User: The target is a tail terminator protein: MPVAFTDLFNEALDDLAASLTTITGLQVVTDPRNLVAPCAFIDAPTFTVYSNNVVEMTFPIRMITLGPGNLDAQRSLLNLASKVVTKKIGVTDGRPTIALIGGSELPAYDLTITLQTQATA
The starting minibinder is: DRDARQLIALLKDALADGANANFASSIVLQYKKRNEGRGSRRAQRLLRLFSEAFRQGNDAFIEAIRSVQ

This is the structural model for those sequences.
């Protein structure tokens, strides 16, 4: 009977993806097999249960750009991070990183987003 | 009471900017984590109010936020 529990997390994932998709210039990917640059990849969440029916979820978001060729990748990633923070959707921290796509190292920026949900809603 | 006003403003601004209850409630959680029981008594009462409302459902949470000034 994991479908009801799975639906809680899948609904939260869908809500987060929908929110990020409203940001101009941000292409959202939730399936790692579809990972392309440039994008914002929403990875699987970690979670903590506070009561029988309240779950805090923490989603890692990796924003990936095409690299330094034609763009100031760092400035572009910082601009996107600013847009995500302005959505006021529970961004708690961010950090620069490197993403590997097809053997290529691309500039990336990780954000952490938290949300809560409940089973009885 | 600066603490209570800040909490209320954060939540109302999030809802006005289109956040749903699931995202807005994380503001309550992050406020609780950052303050660890500090802050004014009104702010602490509001945290308990919003947390309990969220346990009852998204609609109850939103209504609780809309009902405070």
């Amino acid at each position: 009977m994991p479908v009801a529990f799975t639906d809680l997390f899948n609904e939260a994932l869908d809500d987060l993806a929908a929110s990020l998709t409203t940001i101009t210039g941000l292409q959202v990917v939730t399936d790692p097999r579809n990972l392309v640059a440039p994008c914002a990849f929403i990875d699987a969440p970690t979670f903590t249960v506070y009561s029988n029916n309240v779950v805090e979820m923490t989603f890692p978001i990796r924003m990936i750009t095409l690299g330094p060729g034609n763009l100031d990748a760092q400035r572009s990633l910082l601009n996107l991070a600013s847009k995500v923070v302005t959505k006021k959707i529970g961004v708690t921290d961010g950090r620069p990183t490197i993403a590997l796509i097809g053997g290529s190292e691309l500039p990336a920026y990780d954000l952490t987003i938290t949300l809560q949900t409940q089973a009885t809603a | 009471d600066r603490d209570a006003r800040q909490l209320i403003a954060l939540l109302k601004d999030a809802l006005a900017d289109g956040a749903n209850a699931n995202f807005a409630s994380s503001i309550v959680l992050q406020y609780k984590k950052r303050n660890e029981g500090r802050g004014s008594r009104r702010a602490q009462r509001l945290l308990r109010l919003f947390s309990e409302a969220f346990r009852q459902g998204n609609d109850a949470f939103i209504e609780a936020i809309r009902s405070v000034q």
What is the site like?

Expert: It spans a helical stretch of the target from Glu11 to Ser19, loop and strand residues from Lys87 to Asp93, a strand from Ile113 to Gln118, and Asn52, Val54 and Glu56. All structures and outcomes here are computed predictions, plausible but unverified by measurement.

User: Does Leu29→Phe make this binder stickier to the target?

Expert: No, it is predicted to be about equally sticky. Neither version of this helix 2 residue gives a reliable binding pose, so there are no contacts to compare. The starting design remains the parent sequence, on which the next candidate is built.

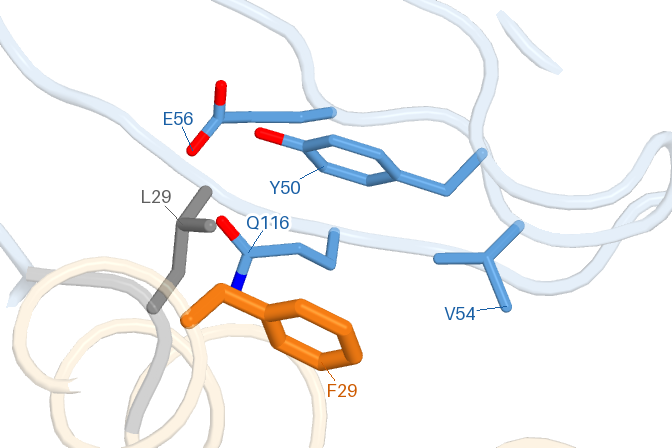
Leu29→Phe near target Tyr50, Val54, Glu56 and Gln116, with the old side chain gray, the new one orange and target residues blue. These views use one predicted model apiece and draw its polar contacts as dashes; the text counts only contacts that most of the models share.

User: Do Phe23→Leu, Leu29→Glu and Gly57→Pro together improve or worsen binding?

Expert: They worsen predicted binding and are dropped. Two lie in helix 2 and the proline in a loop, but without a dependable pose, none can be singled out.

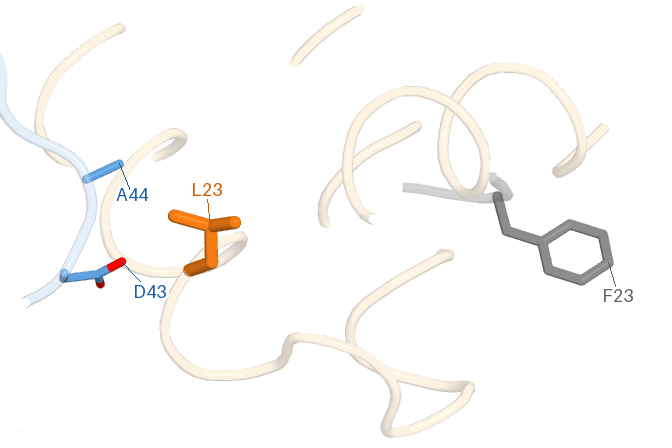
Phe23→Leu near target Asp43 and Ala44, with the old binder laid onto the new pose.

User: Classify the effect of Ser26→Asp on binding as increased, decreased or unchanged.

Expert: Decreased, in the model, so Ser26 stays. The mutation adds negative charge to helix 2, but both placements are too uncertain to explain the loss.

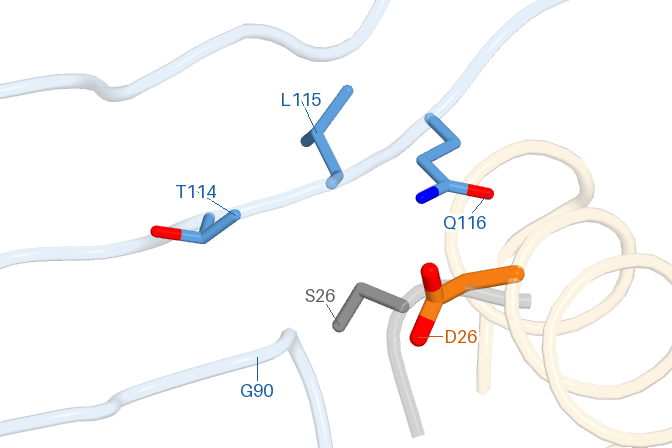
Ser26→Asp with target Gly90, Thr114, Leu115 and Gln116.

User: Does Gln30→Ala render the binder less effective?

Expert: Yes, it is predicted to bind less effectively. Alanine removes a long polar side chain from helix 2, though no trustworthy pose shows what that costs.

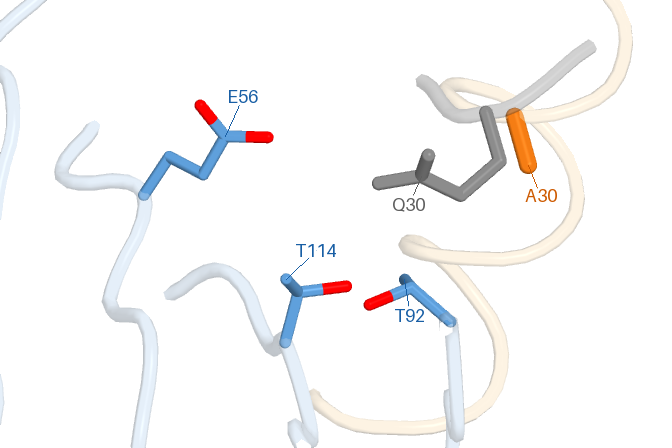
Gln30→Ala with target Glu56, Thr92 and Thr114.

User: Relative to the parent sequence, would Gln30→Tyr be expected to raise or lower binding?

Expert: Lower it, most likely. Like alanine, the large aromatic ring fares worse than glutamine, again without reliable contacts to say why. Gln30 stays.

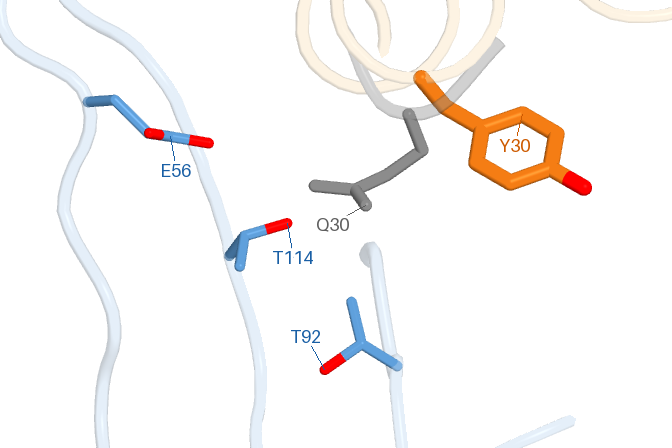
Gln30→Tyr with target Glu56, Thr92 and Thr114.

User: Do Asp13→Glu, Phe23→Val and Gly57→Ser make the binder stickier?

Expert: Yes, far stickier by prediction, and it now adopts a well-defined pose. Glu13 in helix 1 forms a salt bridge with target Lys88. Val23 in helix 2 nestles against target Asp15, Ser19 and Ile89, while loop residue Ser57 grazes target Gln118. Compact valine may fit where phenylalanine cannot, and glutamate reaches farther than aspartate, but their contributions cannot be separated. All three enter the parent sequence.

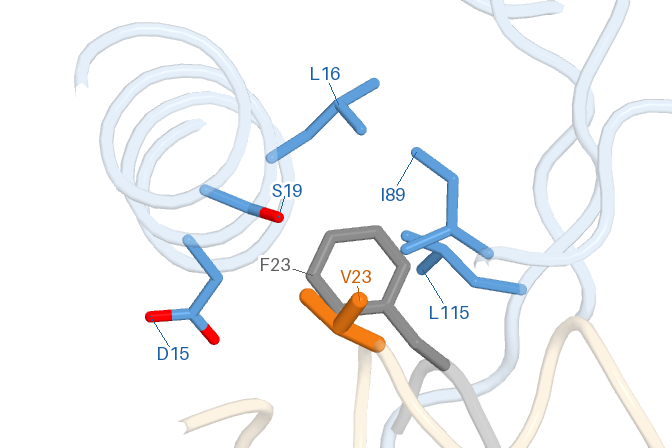
Phe23→Val with target Asp15, Leu16, Ser19, Ile89 and Leu115.

User: Can you tell me whether Glu13→Lys, Ala14→Lys and Leu29→Val improve or worsen binding?

Expert: They greatly worsen predicted binding, and the pose becomes uncertain. In the parent sequence, Glu13 pairs with target Lys88 and Ala14 brushes it, so lysines there may be repelled. Leu29 lies against target Glu56, Thr114, Leu115 and Gln116, a surface that shorter valine may cover poorly. The candidate is dropped.

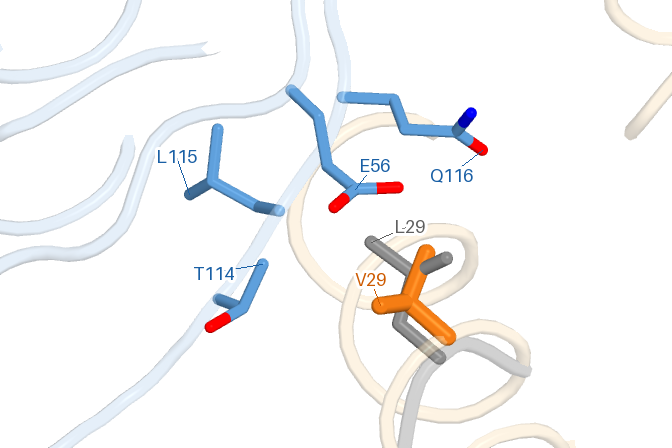
Leu29→Val laid onto the earlier pose, with target Glu56, Thr114, Leu115 and Gln116.

User: Is binding increased, decreased or unchanged by Glu13→Lys, Asp17→Asn and Gln30→Val?

Expert: Sharply decreased, the model predicts, so none is kept. Binder Glu13 and Asp17 form salt bridges with target Lys88 and Lys87, while Gln30 touches target Gly90 and Thr92 and hydrogen-bonds to the Val91 backbone. The candidate gives up both acids and that glutamine, and has no settled pose. Any of these losses could contribute.

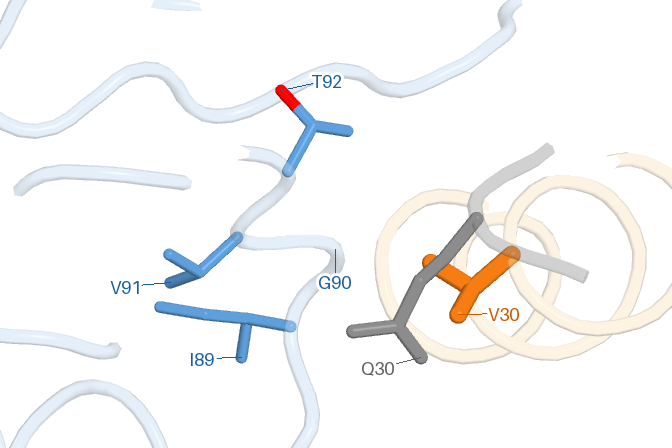
Gln30→Val with target Ile89, Gly90, Val91 and Thr92.

User: Does Lys32→Glu make the binder less effective?

Expert: Yes, far less effective in the prediction, with no clear pose left. Lys32 in helix 2 has no persistent target contact, so contacts do not explain this. Reversing its charge might disturb the binder's own helix or its approach to acidic target residues. Lys32 stays.

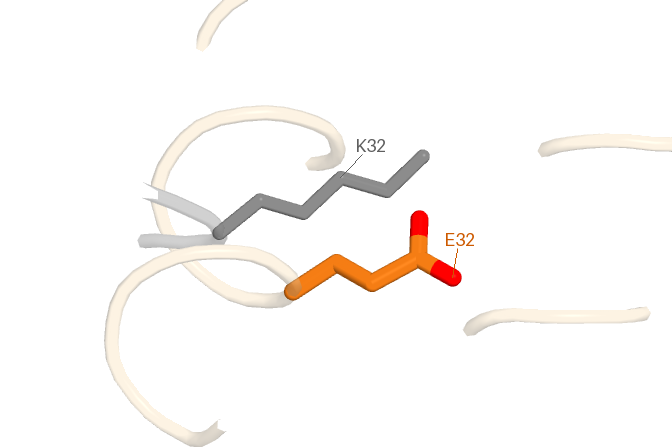
Lys32→Glu, with no target residue close enough to draw.

User: Would Glu13→Asp, Ser25→Asp and Leu29→Met be expected to raise or lower binding?

Expert: Lower it substantially, by prediction, so they are discarded. The parent sequence has Glu13 paired with target Lys88, Ser25 hydrogen-bonded to the target's Gln116 backbone, and Leu29 against that same strand. The candidate cannot be placed reliably. Aspartate cannot donate a hydrogen bond as serine does, though the shorter acid at 13 or flexible methionine could also matter.

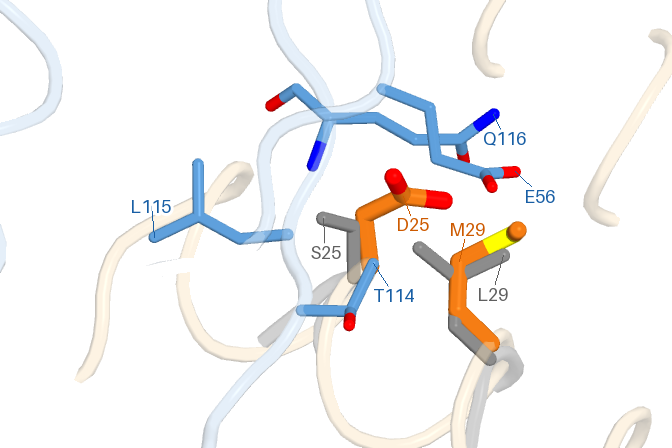
Leu29→Met and Ser25→Asp laid onto the earlier pose, with target Glu56, Thr114, Leu115 and Gln116.

User: Does Asn58→Lys make the binder stickier?

Expert: Yes, it is predicted to be stickier. Asn58 in helix 4 hydrogen-bonds to target Gln118. Lysine rests against that residue and adds a salt bridge to target Glu11, which also gains a hydrogen bond from binder Asn22. Reaching this acid plausibly explains the gain, and Lys58 joins the parent sequence.

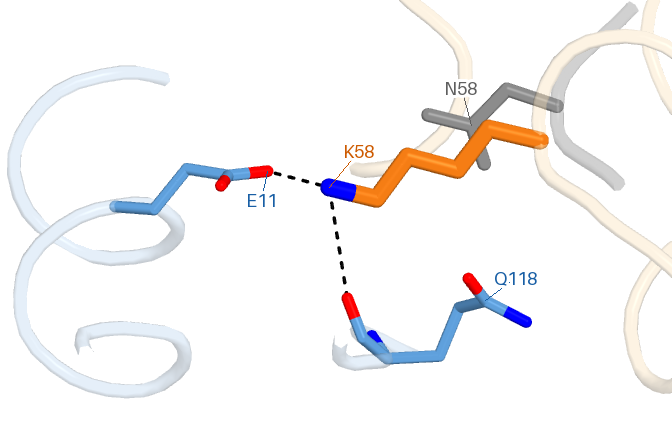
Asn58→Lys with target Glu11 and Gln118.

User: Does Phe54→Met improve or worsen binding?

Expert: It severely worsens modelled binding. Binder Phe54 in helix 3 presses against target Val54, Gln116, Thr117 and Gln118, with a backbone hydrogen bond to Gln118. Methionine leaves no convincing pose, suggesting that a flexible hydrophobic chain cannot replace the broad, rigid ring. Phe54 stays.

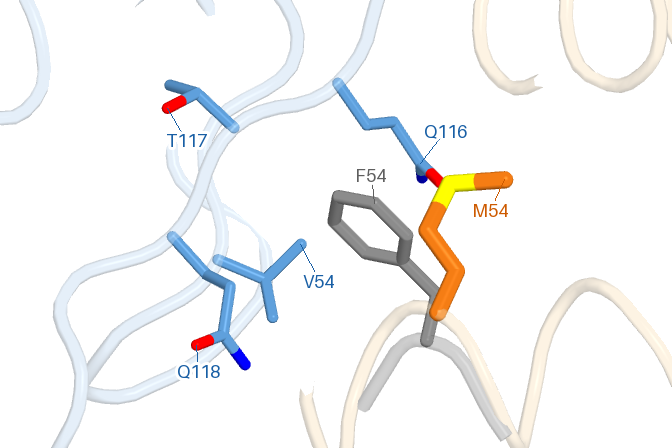
Phe54→Met laid onto the earlier pose, with target Val54, Gln116, Thr117 and Gln118.

User: Classify the effect of Asn20→Lys on binding as increased, decreased or unchanged.

Expert: Greatly increased, according to the model. In a binder loop, Asn20 touches and hydrogen-bonds to target Asp15. Lysine keeps the touch but loses the bond, so the contacts alone do not explain the gain. Positive charge near the target's acidic helix may help, although no salt bridge appears. Lys20 is carried forward.

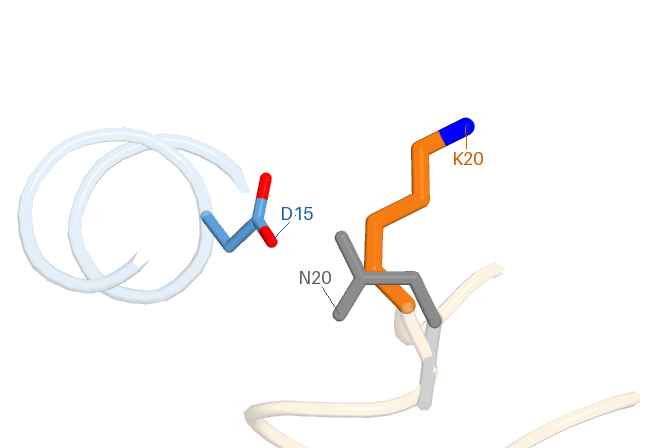
Asn20→Lys with target Asp15.

User: With Lys20 in place, does Phe54→Met render the binder less effective?

Expert: Yes, it is again predicted to be far less effective, and is rejected. The ring's contacts with target Val54 and Gln116 through Gln118 give way to an uncertain pose. Lys20 apparently cannot compensate.

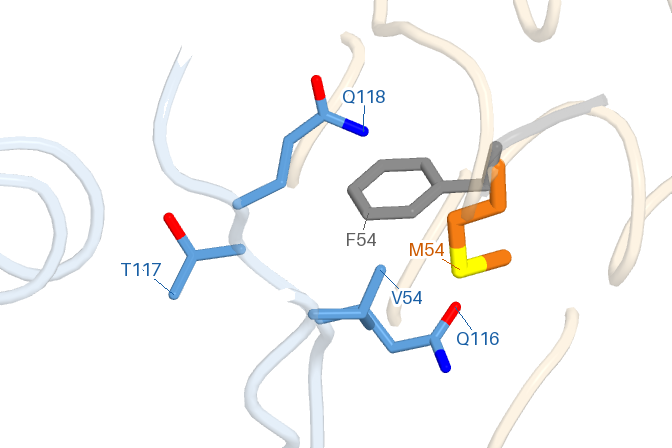
Phe54→Met overlaid on the earlier pose, beside target Val54 and Gln116 through Gln118.

User: Relative to the parent sequence, would Gln56→Leu raise or lower binding?

Expert: Neither; binding is expected to stay about the same. Either side chain at this helix 3 position only skims target Gln118, which may explain the tolerance. Binder Glu13 loses its contact with target Lys88 at no evident cost. The parent sequence keeps Gln56.

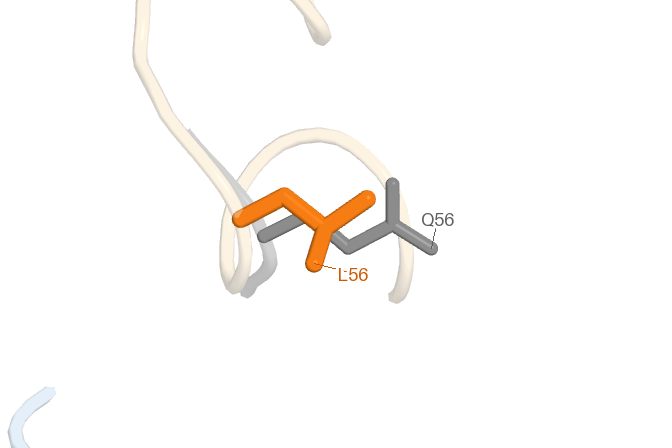
Gln56→Leu, with no target residue near enough to draw.

User: Do Leu10→Asp, Gln30→Ala and Asn35→Leu make the binder stickier?

Expert: No, about equally sticky in the model, and they are not adopted. Positions 10 in helix 1 and 35 in helix 2 make no lasting target contact before or after. Ala30 still touches target Gly90 but loses Thr92 and the hydrogen bond to Val91. Those contacts may be dispensable here, or the other mutations may mask a cost, since Gln30→Ala alone sets the starting design back.

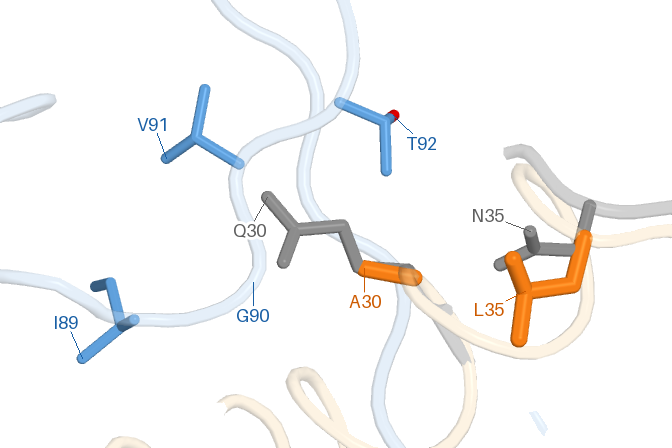
Gln30→Ala and Asn35→Leu with target Ile89, Gly90, Val91 and Thr92.

User: Can you tell me whether Ile27→Leu improves or worsens binding?

Expert: It worsens predicted binding. Ile27 in helix 2 sits against target Ile89. Leucine touches both Ile89 and Lys88, and binder Leu10 also comes against Lys88. The added contacts do not explain the decline; perhaps isoleucine's branching fits this target loop better. Ile27 stays.

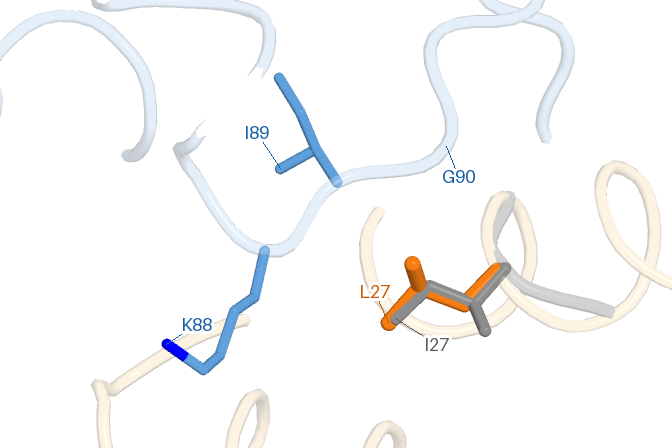
Ile27→Leu with target Lys88, Ile89 and Gly90.

User: Is binding increased, decreased or unchanged by Asp17→Val?

Expert: Greatly decreased, by prediction. Asp17 in helix 1 forms a salt bridge with target Lys87, whereas uncharged valine makes no stable contact. As the only mutation here, it suggests that this charge pair matters. Asp17 stays.

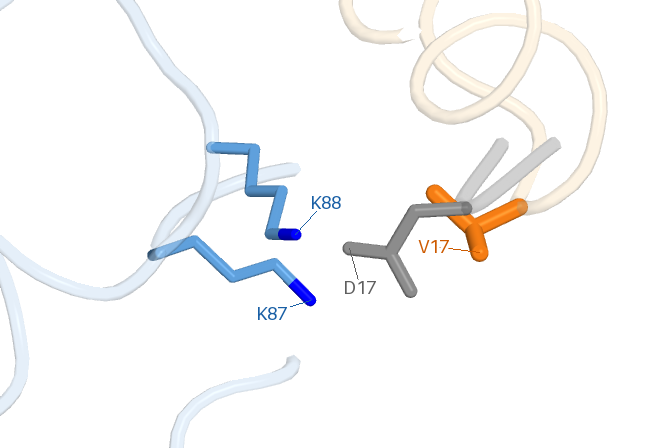
Asp17→Val with target Lys87 and Lys88.

User: Which design comes out best, and what does this target want from a binder?

Expert: The best carries Asp13→Glu, Asn20→Lys, Phe23→Val, Gly57→Ser and Asn58→Lys. It has a confidently modelled interface and is predicted to bind far better than the start.

Its sequence is: DRDARQLIALLKEALADGAKANVASSIVLQYKKRNEGRGSRRAQRLLRLFSEAFRQSKDAFIEAIRSVQ

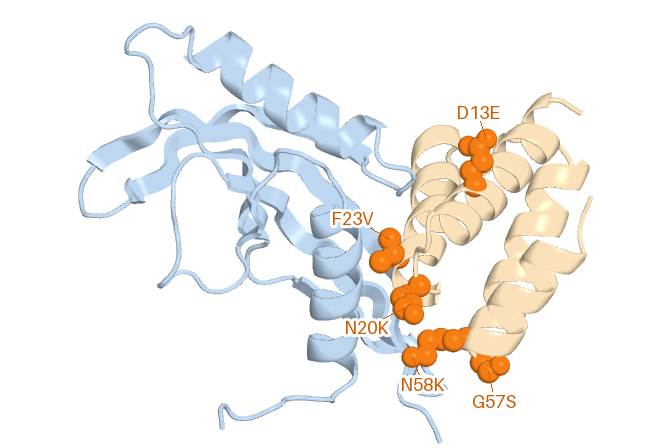
The final complex, with the target pale blue, the binder pale orange and side chains that differ from the start as orange spheres.

The predictions favor a closely fitted helix 2. Compact Val23 meets target Asp15, Leu16, Ser19 and Ile89, Ile27 meets Ile89, and Leu29 covers target Glu56 and Thr114 through Gln116. Polar Ser25, Ser26 and Gln30 hydrogen-bond to the target backbone at Gln116, Gly90 and Val91, respectively, though the evidence for needing Gln30 is mixed. From helix 3, aromatic Phe54 covers target Val54 and Gln116 through Gln118.

Around this core, they favor complementary charges: binder Asp17 and Glu13 face target Lys87 and Lys88, while binder Lys20, Lys33 and Lys58 face target Asp15, Asp93 and Glu11. Single mutations support Asp17, Lys20, Ile27, Phe54 and Lys58, whereas Glu13, Val23 and Ser57 are supported only as a group.

The predictions argue against valine at binder position 17, leucine at 27, methionine at 54 and glutamate at 32, even though that last position lacks a steady contact. They also disfavor the combinations tried with lysine at 13 or aspartate at 25.